# Side-chain changes in a minibinder against a SWIM-type domain

The target is a SWIM-type domain-containing protein from Chloroflexota, and the sequence used may be a single domain of it. The binding site lies mainly on a set of β-strands and their adjoining loops. The binder is a 64-residue helical miniprotein.

Target sequence: MYNISVAESRKVRRRMKPIHIKSLQKKSRHLRSRRINKDTYIVESVTNPMANHVVTIQFDHNHRVHARCTCRWATYNGVACTHVIAALQHMADLKGRKLSFWLTEQEAERQKHKRFYLEGPFGNDGIWITSRAA

Starting binder sequence: QEKPSSRAVRRLFRVLEESGLSPEFIRKIAGLSADRIARVLARFQRAGNDASLERAIRRFLREQ

Computed backbone of the complex, before any changes:
């Protein structure tokens, strides 16, 4: 559930991480993803033909991940959505990797696997990703 | 056919944000199949500059 009472001049300004990260991971497993170039995925809903989206994913040199998505969640909140998670998992699958997602660095660090930071809209309020051999 | 490049898609997102067209684009794209989305992205790739791309996007938004 999202709190909209702290929104700026637009209806919703969210700098918060999704509190339901495990739910997003579960939902993402039921999306279909098609890669159209090294950075771009089209993510399709199997149940709703009006819910197809374009996702871009870019890595920089500091283990930071920058993602964009055409969905309403990503447009208004700027934090990882199910479509971005599905695209990341597809990318990982192609590379023989498995990903897990964490709300805090401490949780991710305890996994003792390679870590990446999926940035929020201003370089903060992101989520942590761990990557291991599948 | 022709696949959109990573650079072209990044340019598209930037132009959408700068022009304020993201909400309209999002609604339009959501109803298209993956194949149609790929063809639309390839069409935008042909625009030679940001102004031409914005015009192409606005034309796309007016289509049925």
């Amino acid at each position: 559930m999202y709190n909209i009472s702290v929104a700026e001049s637009r209806k919703v300004r969210r700098r918060m991480k999704p509190i339901h990260i495990k739910s997003l991971q579960k939902k993402s497993r039921h999306l279909r993803s098609r890669r159209i170039n090294k950075d771009t995925y089209i993510v399709e809903s199997v149940t709703n033909p009006m819910a197809n989206h374009v996702v871009t994913i870019q890595f920089d040199h500091n283990h930071r991940v920058h993602a964009r998505c055409t969905c309403r969640w990503a447009t208004y909140n700027g934090v990882a959505c199910t479509h971005v998670i599905a695209a990341l998992q597809h990318m990982a699958d192609l590379k023989g990797r498995k990903l897990s997602f964490w709300l805090t660095e401490q949780e991710a660090e305890r996994q003792k696997h390679k870590r990446f930071y999926l940035e929020g809209p201003f370089g903060n309020d992101g989520i942590w990703i761990t990557s291991r051999a599948a | 056919q022709e696949k959109p490049s990573s650079r072209a898609v990044r340019r598209l997102f930037r132009v959408l944000e700068e022009s304020g067209l993201s909400p309209e684009f999002i609604r339009k794209i959501a109803g298209l199949s993956a194949d149609r989305i790929a063809r639309v992205l390839a069409r935008f790739q042909r625009a030679g500059n940001d102004a031409s791309l914005e015009r192409a996007i606005r034309r796309f938004l007016r289509e049925q």

All structures and effects on binding described here are computed predictions, not measurements.

In the starting design, binder helix 1 lays Val9 and Phe13 against the target's strands, while its Arg10 and Glu17 form salt bridges with target Asp39 and Arg68. Binder Ala30, in helix 2, makes backbone hydrogen bonds with target Ala51 and Asn52. Helix 3 covers target Ile42 and Val54.

1. Leu41Gln changes a leucine in binder helix 3 that rests against target Val54. The predicted effect on binding is a large loss relative to the starting design. The variant cannot be placed on the target with confidence, so its contacts are unknown. Glutamine is close to leucine in size, but its polar amide is probably a poor partner for a valine.

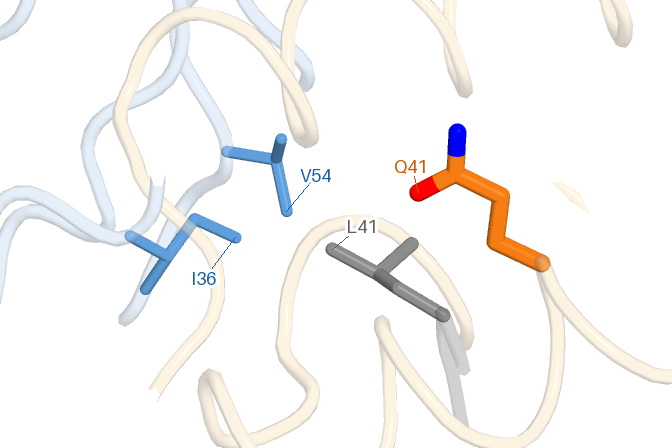
Leu41Gln is overlaid on the earlier design's pose, with the old side chain in gray, the new one in orange, and target Ile36 and Val54 in blue. These views use one predicted model apiece and draw its polar contacts as dashes; the text counts only contacts that most of the models share.

2. Val9Gln replaces a helix 1 valine that sits on target Thr40 and Thr56. The sequence containing it is predicted to bind far more loosely than the starting design. No reliable model of the complex emerges. A compact valine can fit against threonine methyl groups, whereas glutamine likely needs more room and hydrogen-bond partners.

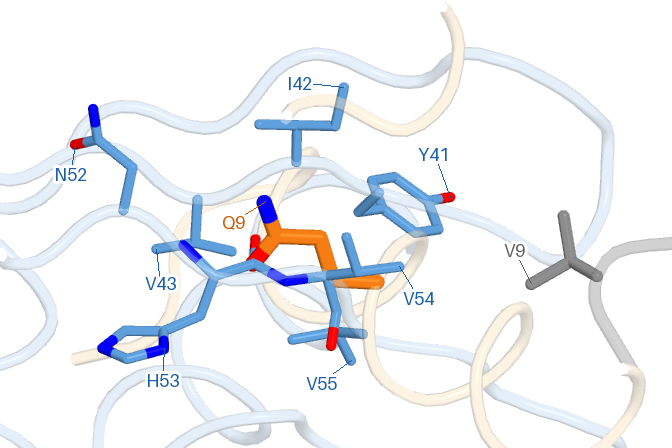
Val9Gln is overlaid on the earlier pose, near target residues including Ile42, Asn52 and Val54.

3. Arg10Glu/Phe13Ile alters two helix 1 residues. Arg10 pairs with target Asp39 and touches Gln58, while Phe13 spans target Val54, Thr56, Arg68 and Thr70. For predicted binding, the pair is strongly detrimental, and the starting design stays. The bound arrangement becomes uncertain. Repulsion from Asp39 and loss of the broad ring are both plausible causes, and this round cannot separate them.

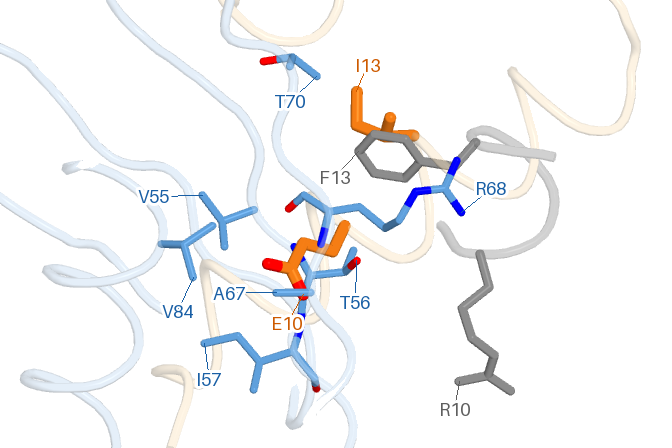
Arg10Glu/Phe13Ile is overlaid on the earlier pose, with target residues including Thr56, Arg68 and Thr70.

4. Ser33Glu changes a binder loop residue that only grazes target Glu44 and Asn52. When it is introduced into the starting design, predicted binding declines. Glu33 merely brushes Asn52, binder Ala30 loses its backbone bond to that residue, and binder Ala34 loses its contact with target Ile42 and its hydrogen bond to Glu44. A negative charge near Glu44 may push this stretch of the binder away.

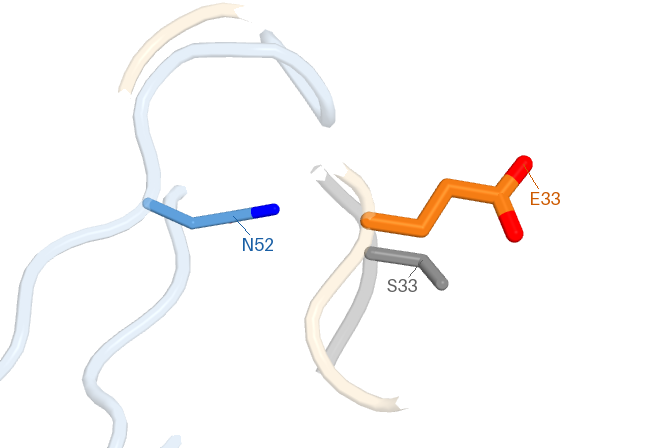
Ser33Glu is shown with target Asn52.

5. Ala38Ile enlarges a helix 3 residue that scarcely reaches target Ile42. The computed verdict is a gain, and this becomes the best design so far. Ile38 lies against target Ile36 and Ile42, and binder Phe25 gains contact with target Thr70. The larger side chain probably covers a hydrophobic patch that alanine leaves open.

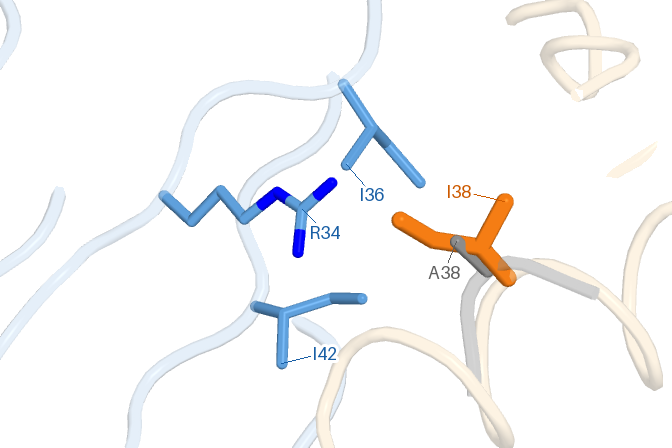
Ala38Ile is shown with target Arg34, Ile36 and Ile42.

6. Ile37Phe changes the neighboring helix 3 residue, which rests on target Ile42. This sequence is expected to bind much more loosely than the best design so far. The ring lies on target Asn52 and Val54 instead. Binder Phe25 and Ile26 lose contact with target Thr70 and Arg72, respectively, and Ala30 loses its backbone bond to Asn52. The ring appears too bulky to fit without disturbing helix 2.

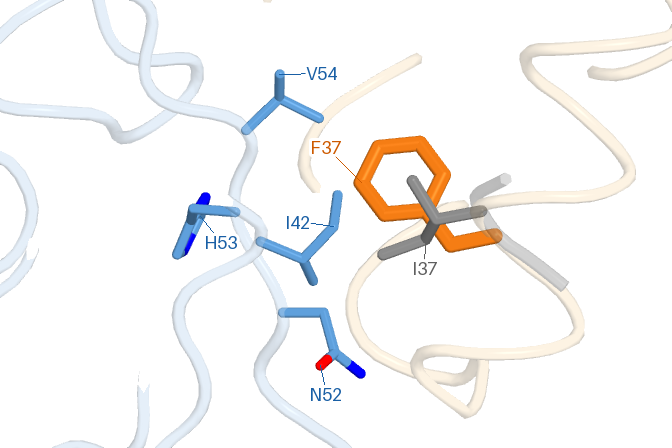
Ile37Phe is shown with target Ile42, Asn52, His53 and Val54.

7. Pro4Leu replaces a proline in the binder's opening loop, whose backbone hydrogen-bonds to target Asn37. For modelled binding, the change is detrimental, and it is set aside. Leu4 keeps that bond and adds contact with target Ile36, but binder Ala30 loses its backbone bonds to target Ala51 and Asn52. The local contact may come at the cost of poorer seating elsewhere.

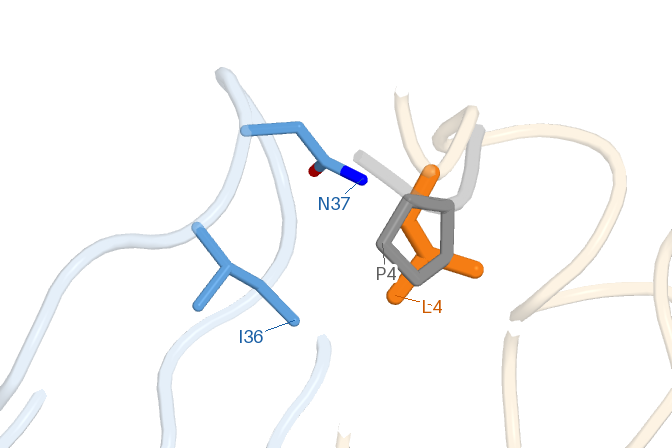
Pro4Leu is shown with target Ile36 and Asn37.

8. Lys3Gly/Ala30Met changes a loop lysine that touches target Ile36 and the helix 2 alanine whose backbone pairs with target Ala51 and Asn52. When both enter the best design so far, predicted binding declines. Gly3 makes no lasting contact, and Met30 only skims target Met50 and Ala51, without the backbone bonds. Binder Glu17 gains packing against target Arg68, while Ile26 leaves target Arg72. Either change could be responsible.

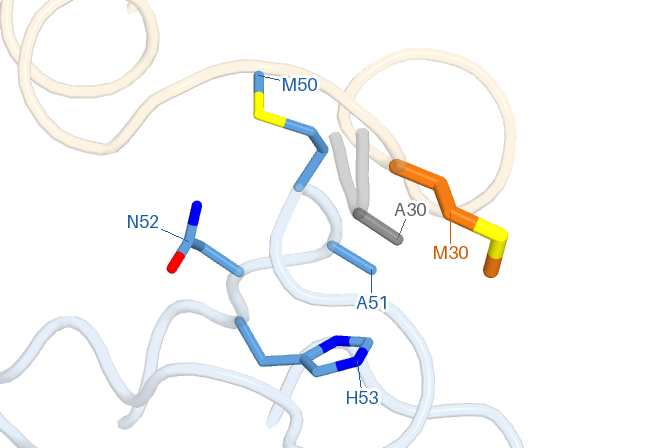
Ala30Met is shown with target Met50, Ala51, Asn52 and His53.

9. Phe13Glu replaces the helix 1 ring that now covers target Val54, Thr56, Arg68, Cys69 and Thr70. The prediction is a large loss of binding, so phenylalanine stays. The variant has no dependable placement on the target. Although glutamate could in principle pair with Arg68, removing a broad nonpolar surface and burying a charge probably costs far more.

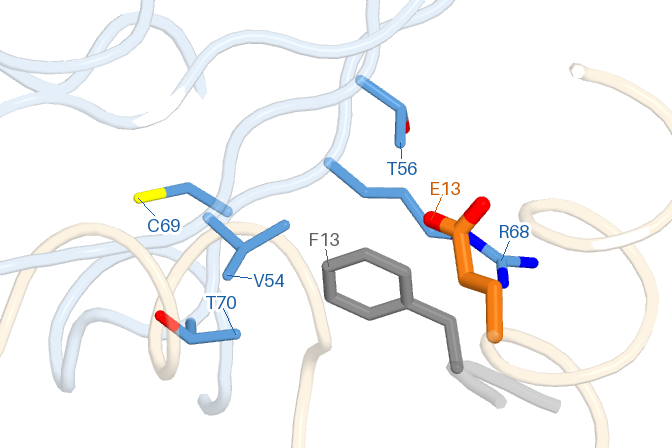
Phe13Glu is overlaid on the earlier pose, with target Val54, Thr56, Arg68, Cys69 and Thr70.

10. Ser6Ala removes the hydroxyl from a helix 1 serine that hydrogen-bonds to target Asn37 and Asp39. The resulting sequence is predicted to bind about as tightly as the best design so far, and it is not adopted. Ala6 lacks those bonds but sits against target Lys38 and Asp39, while binder Ile26 trades target Arg72 for Cys71. The serine's bonds may be worth little more than bonds to water.

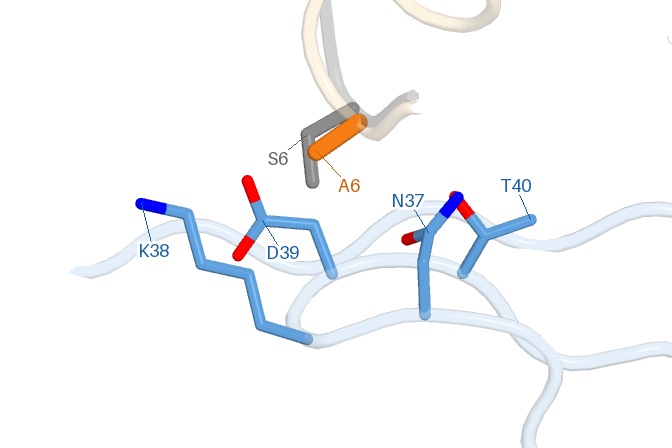
Ser6Ala is shown with target Asn37, Lys38, Asp39 and Thr40.

11. Pro4Ile returns to the loop proline with its backbone bond to target Asn37. For predicted binding, the change is beneficial, and it is carried forward with Ala38Ile. Ile4 keeps the bond and touches target Ile36, and binder Ile26 gains contact with target Cys71. Leucine also reaches Ile36, so that contact alone cannot explain the gain. The β-branched isoleucine may fit without straining the backbone bonds of binder Ala30, which survive here.

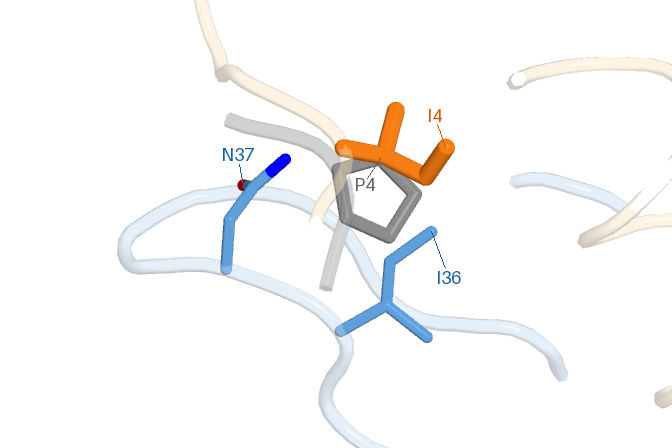
Pro4Ile is shown with target Ile36 and Asn37.

12. Arg27Glu reverses the charge of a helix 2 residue in glancing contact with target Arg72. When it is introduced into the best design so far, computed binding improves, and the change is kept. Glu27 forms a salt bridge with Arg72. Binder Ile29 also settles on target Thr70, while Ile26 leaves target Cys71. Turning a like-charge encounter into an attraction is the likely benefit.

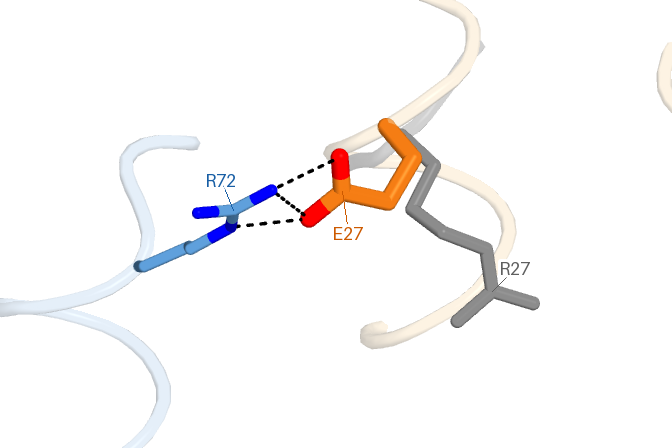
Arg27Glu is shown with target Arg72.

13. Phe13Met puts a flexible nonpolar chain in place of the ring lying across target Val54, Thr56, Arg68, Cys69 and Thr70. The modelled result is a loss of binding, and Phe13 is retained. Met13 keeps most of these contacts and adds a backbone hydrogen bond with Arg68, but it misses Cys69, and binder Ile29 no longer packs against Thr70. The site seems to prefer a broad, rigid ring over hydrophobicity alone.

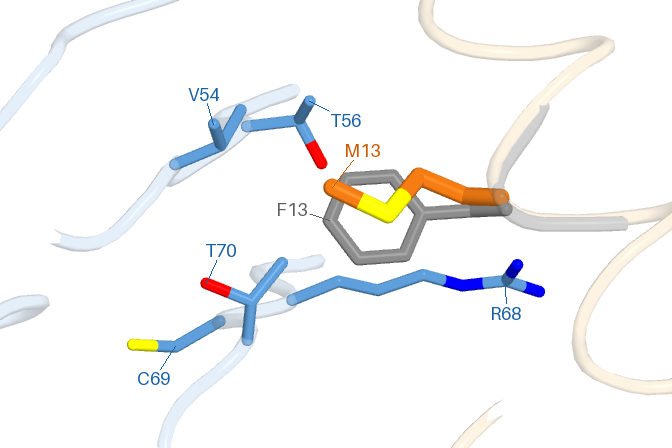
Phe13Met is shown with target Val54, Thr56, Arg68, Cys69 and Thr70.

14. Leu32Met changes a binder loop residue whose backbone hydrogen-bonds to target Asn52. The sequence containing it is expected to bind with essentially unchanged tightness, so leucine remains. Met32 keeps the bond and adds another between its backbone and that of Asn52. Because the contact runs through the main chain, swapping similar side chains probably matters little.

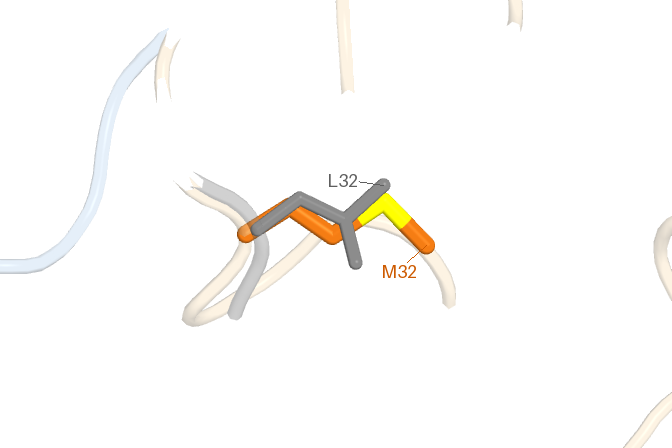
Leu32Met is shown with no target residue near enough to be drawn.

15. Ile26Gly/Ile38Leu removes a helix 2 side chain that touches target Thr70, Arg72 and Thr75, and reshapes the helix 3 residue on target Ile36 and Ile42. For computed binding, the pair is beneficial, and both changes are kept. Leu38 holds the same partners, while Gly26 only grazes target His53 and Thr70. Binder Ser22 and Pro23 now meet Thr75, and Ile4 loses its contact with Ile36. Glycine may let helix 2 approach more closely, or leucine may fit its patch better, but neither change is tested alone.

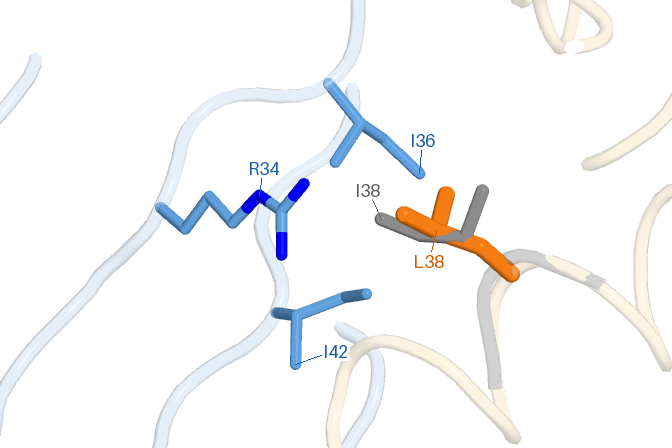
Ile38Leu is shown with target Arg34, Ile36 and Ile42.

16. Val9Ile/Ile29Arg enlarges the helix 1 valine on target Thr40 and Thr56, and replaces a helix 2 isoleucine that lightly touches target Asn52, His53, Val54 and Thr70. When the pair is added to the best design so far, predicted binding declines. Arg29 lies against target His53 and hydrogen-bonds to it, and binder Leu32 gains a backbone bond with Asn52. However, Ile9 loses Thr56, and binder Ser6, Glu17 and Pro23 lose packing against target Lys38, Arg68 and Thr75, respectively. Either larger side chain could be shifting the binder.

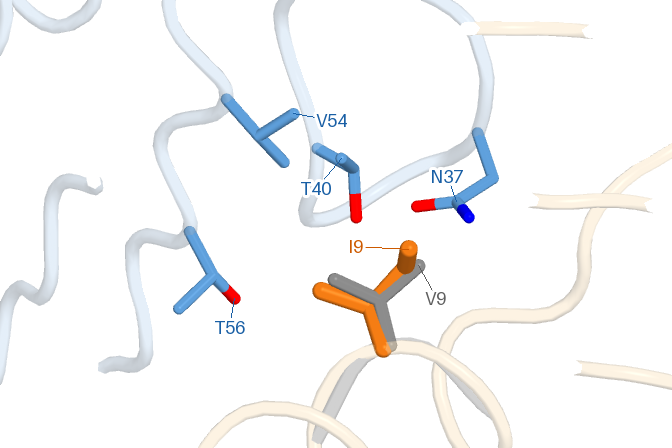
Val9Ile is shown with target Asn37, Thr40, Val54 and Thr56.

The best design overall comes from round 15 and carries Pro4Ile/Ile26Gly/Arg27Glu/Ala38Leu. It is predicted to bind far better than the starting design, and its interface is modelled with confidence.

Final binder sequence: QEKISSRAVRRLFRVLEESGLSPEFGEKIAGLSADRILRVLARFQRAGNDASLERAIRRFLREQ

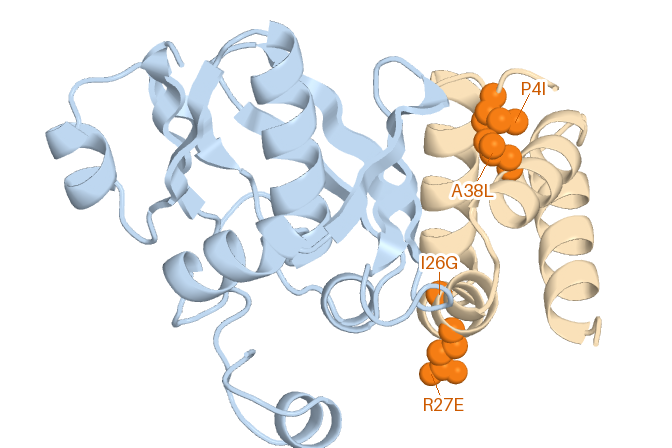
The final complex is shown with the target in pale blue, the binder in pale orange, and the side chains that differ from the start as orange spheres.

For this target, the predictions favor a closely fitted nonpolar core over the strands. On binder helix 1, this means a compact valine at position 9 against target Thr40 and Thr56, and phenylalanine at 13 across the surface between target Val54 and Thr70. On helix 3, it means isoleucine at 37 and isoleucine or leucine at 38, together covering target Ile36 and Ile42. Leucine is also strongly preferred to glutamine at 41 in the starting design, although it is not among the final contacts.

Around this core, the favored design matches charges, with binder Arg10, Glu17, Glu27 and Asp35 facing target Asp39, Arg68, Arg72 and Arg34, though only position 27 is tested alone. It keeps the backbone bonds from binder positions 4 and 5 to target Asn37, and from 30 and 32 to the target's Ala51–Asn52 segment. Isoleucine suits position 4 better than proline or leucine, and glycine at 26 is favored in company with Leu38. Positions 6 and 32 tolerate the conservative changes tried. The predictions argue against polar or charged side chains in the core, an aromatic ring at 37, an acid at 33 near target Glu44, and changes that disturb the backbone pairing of binder Ala30.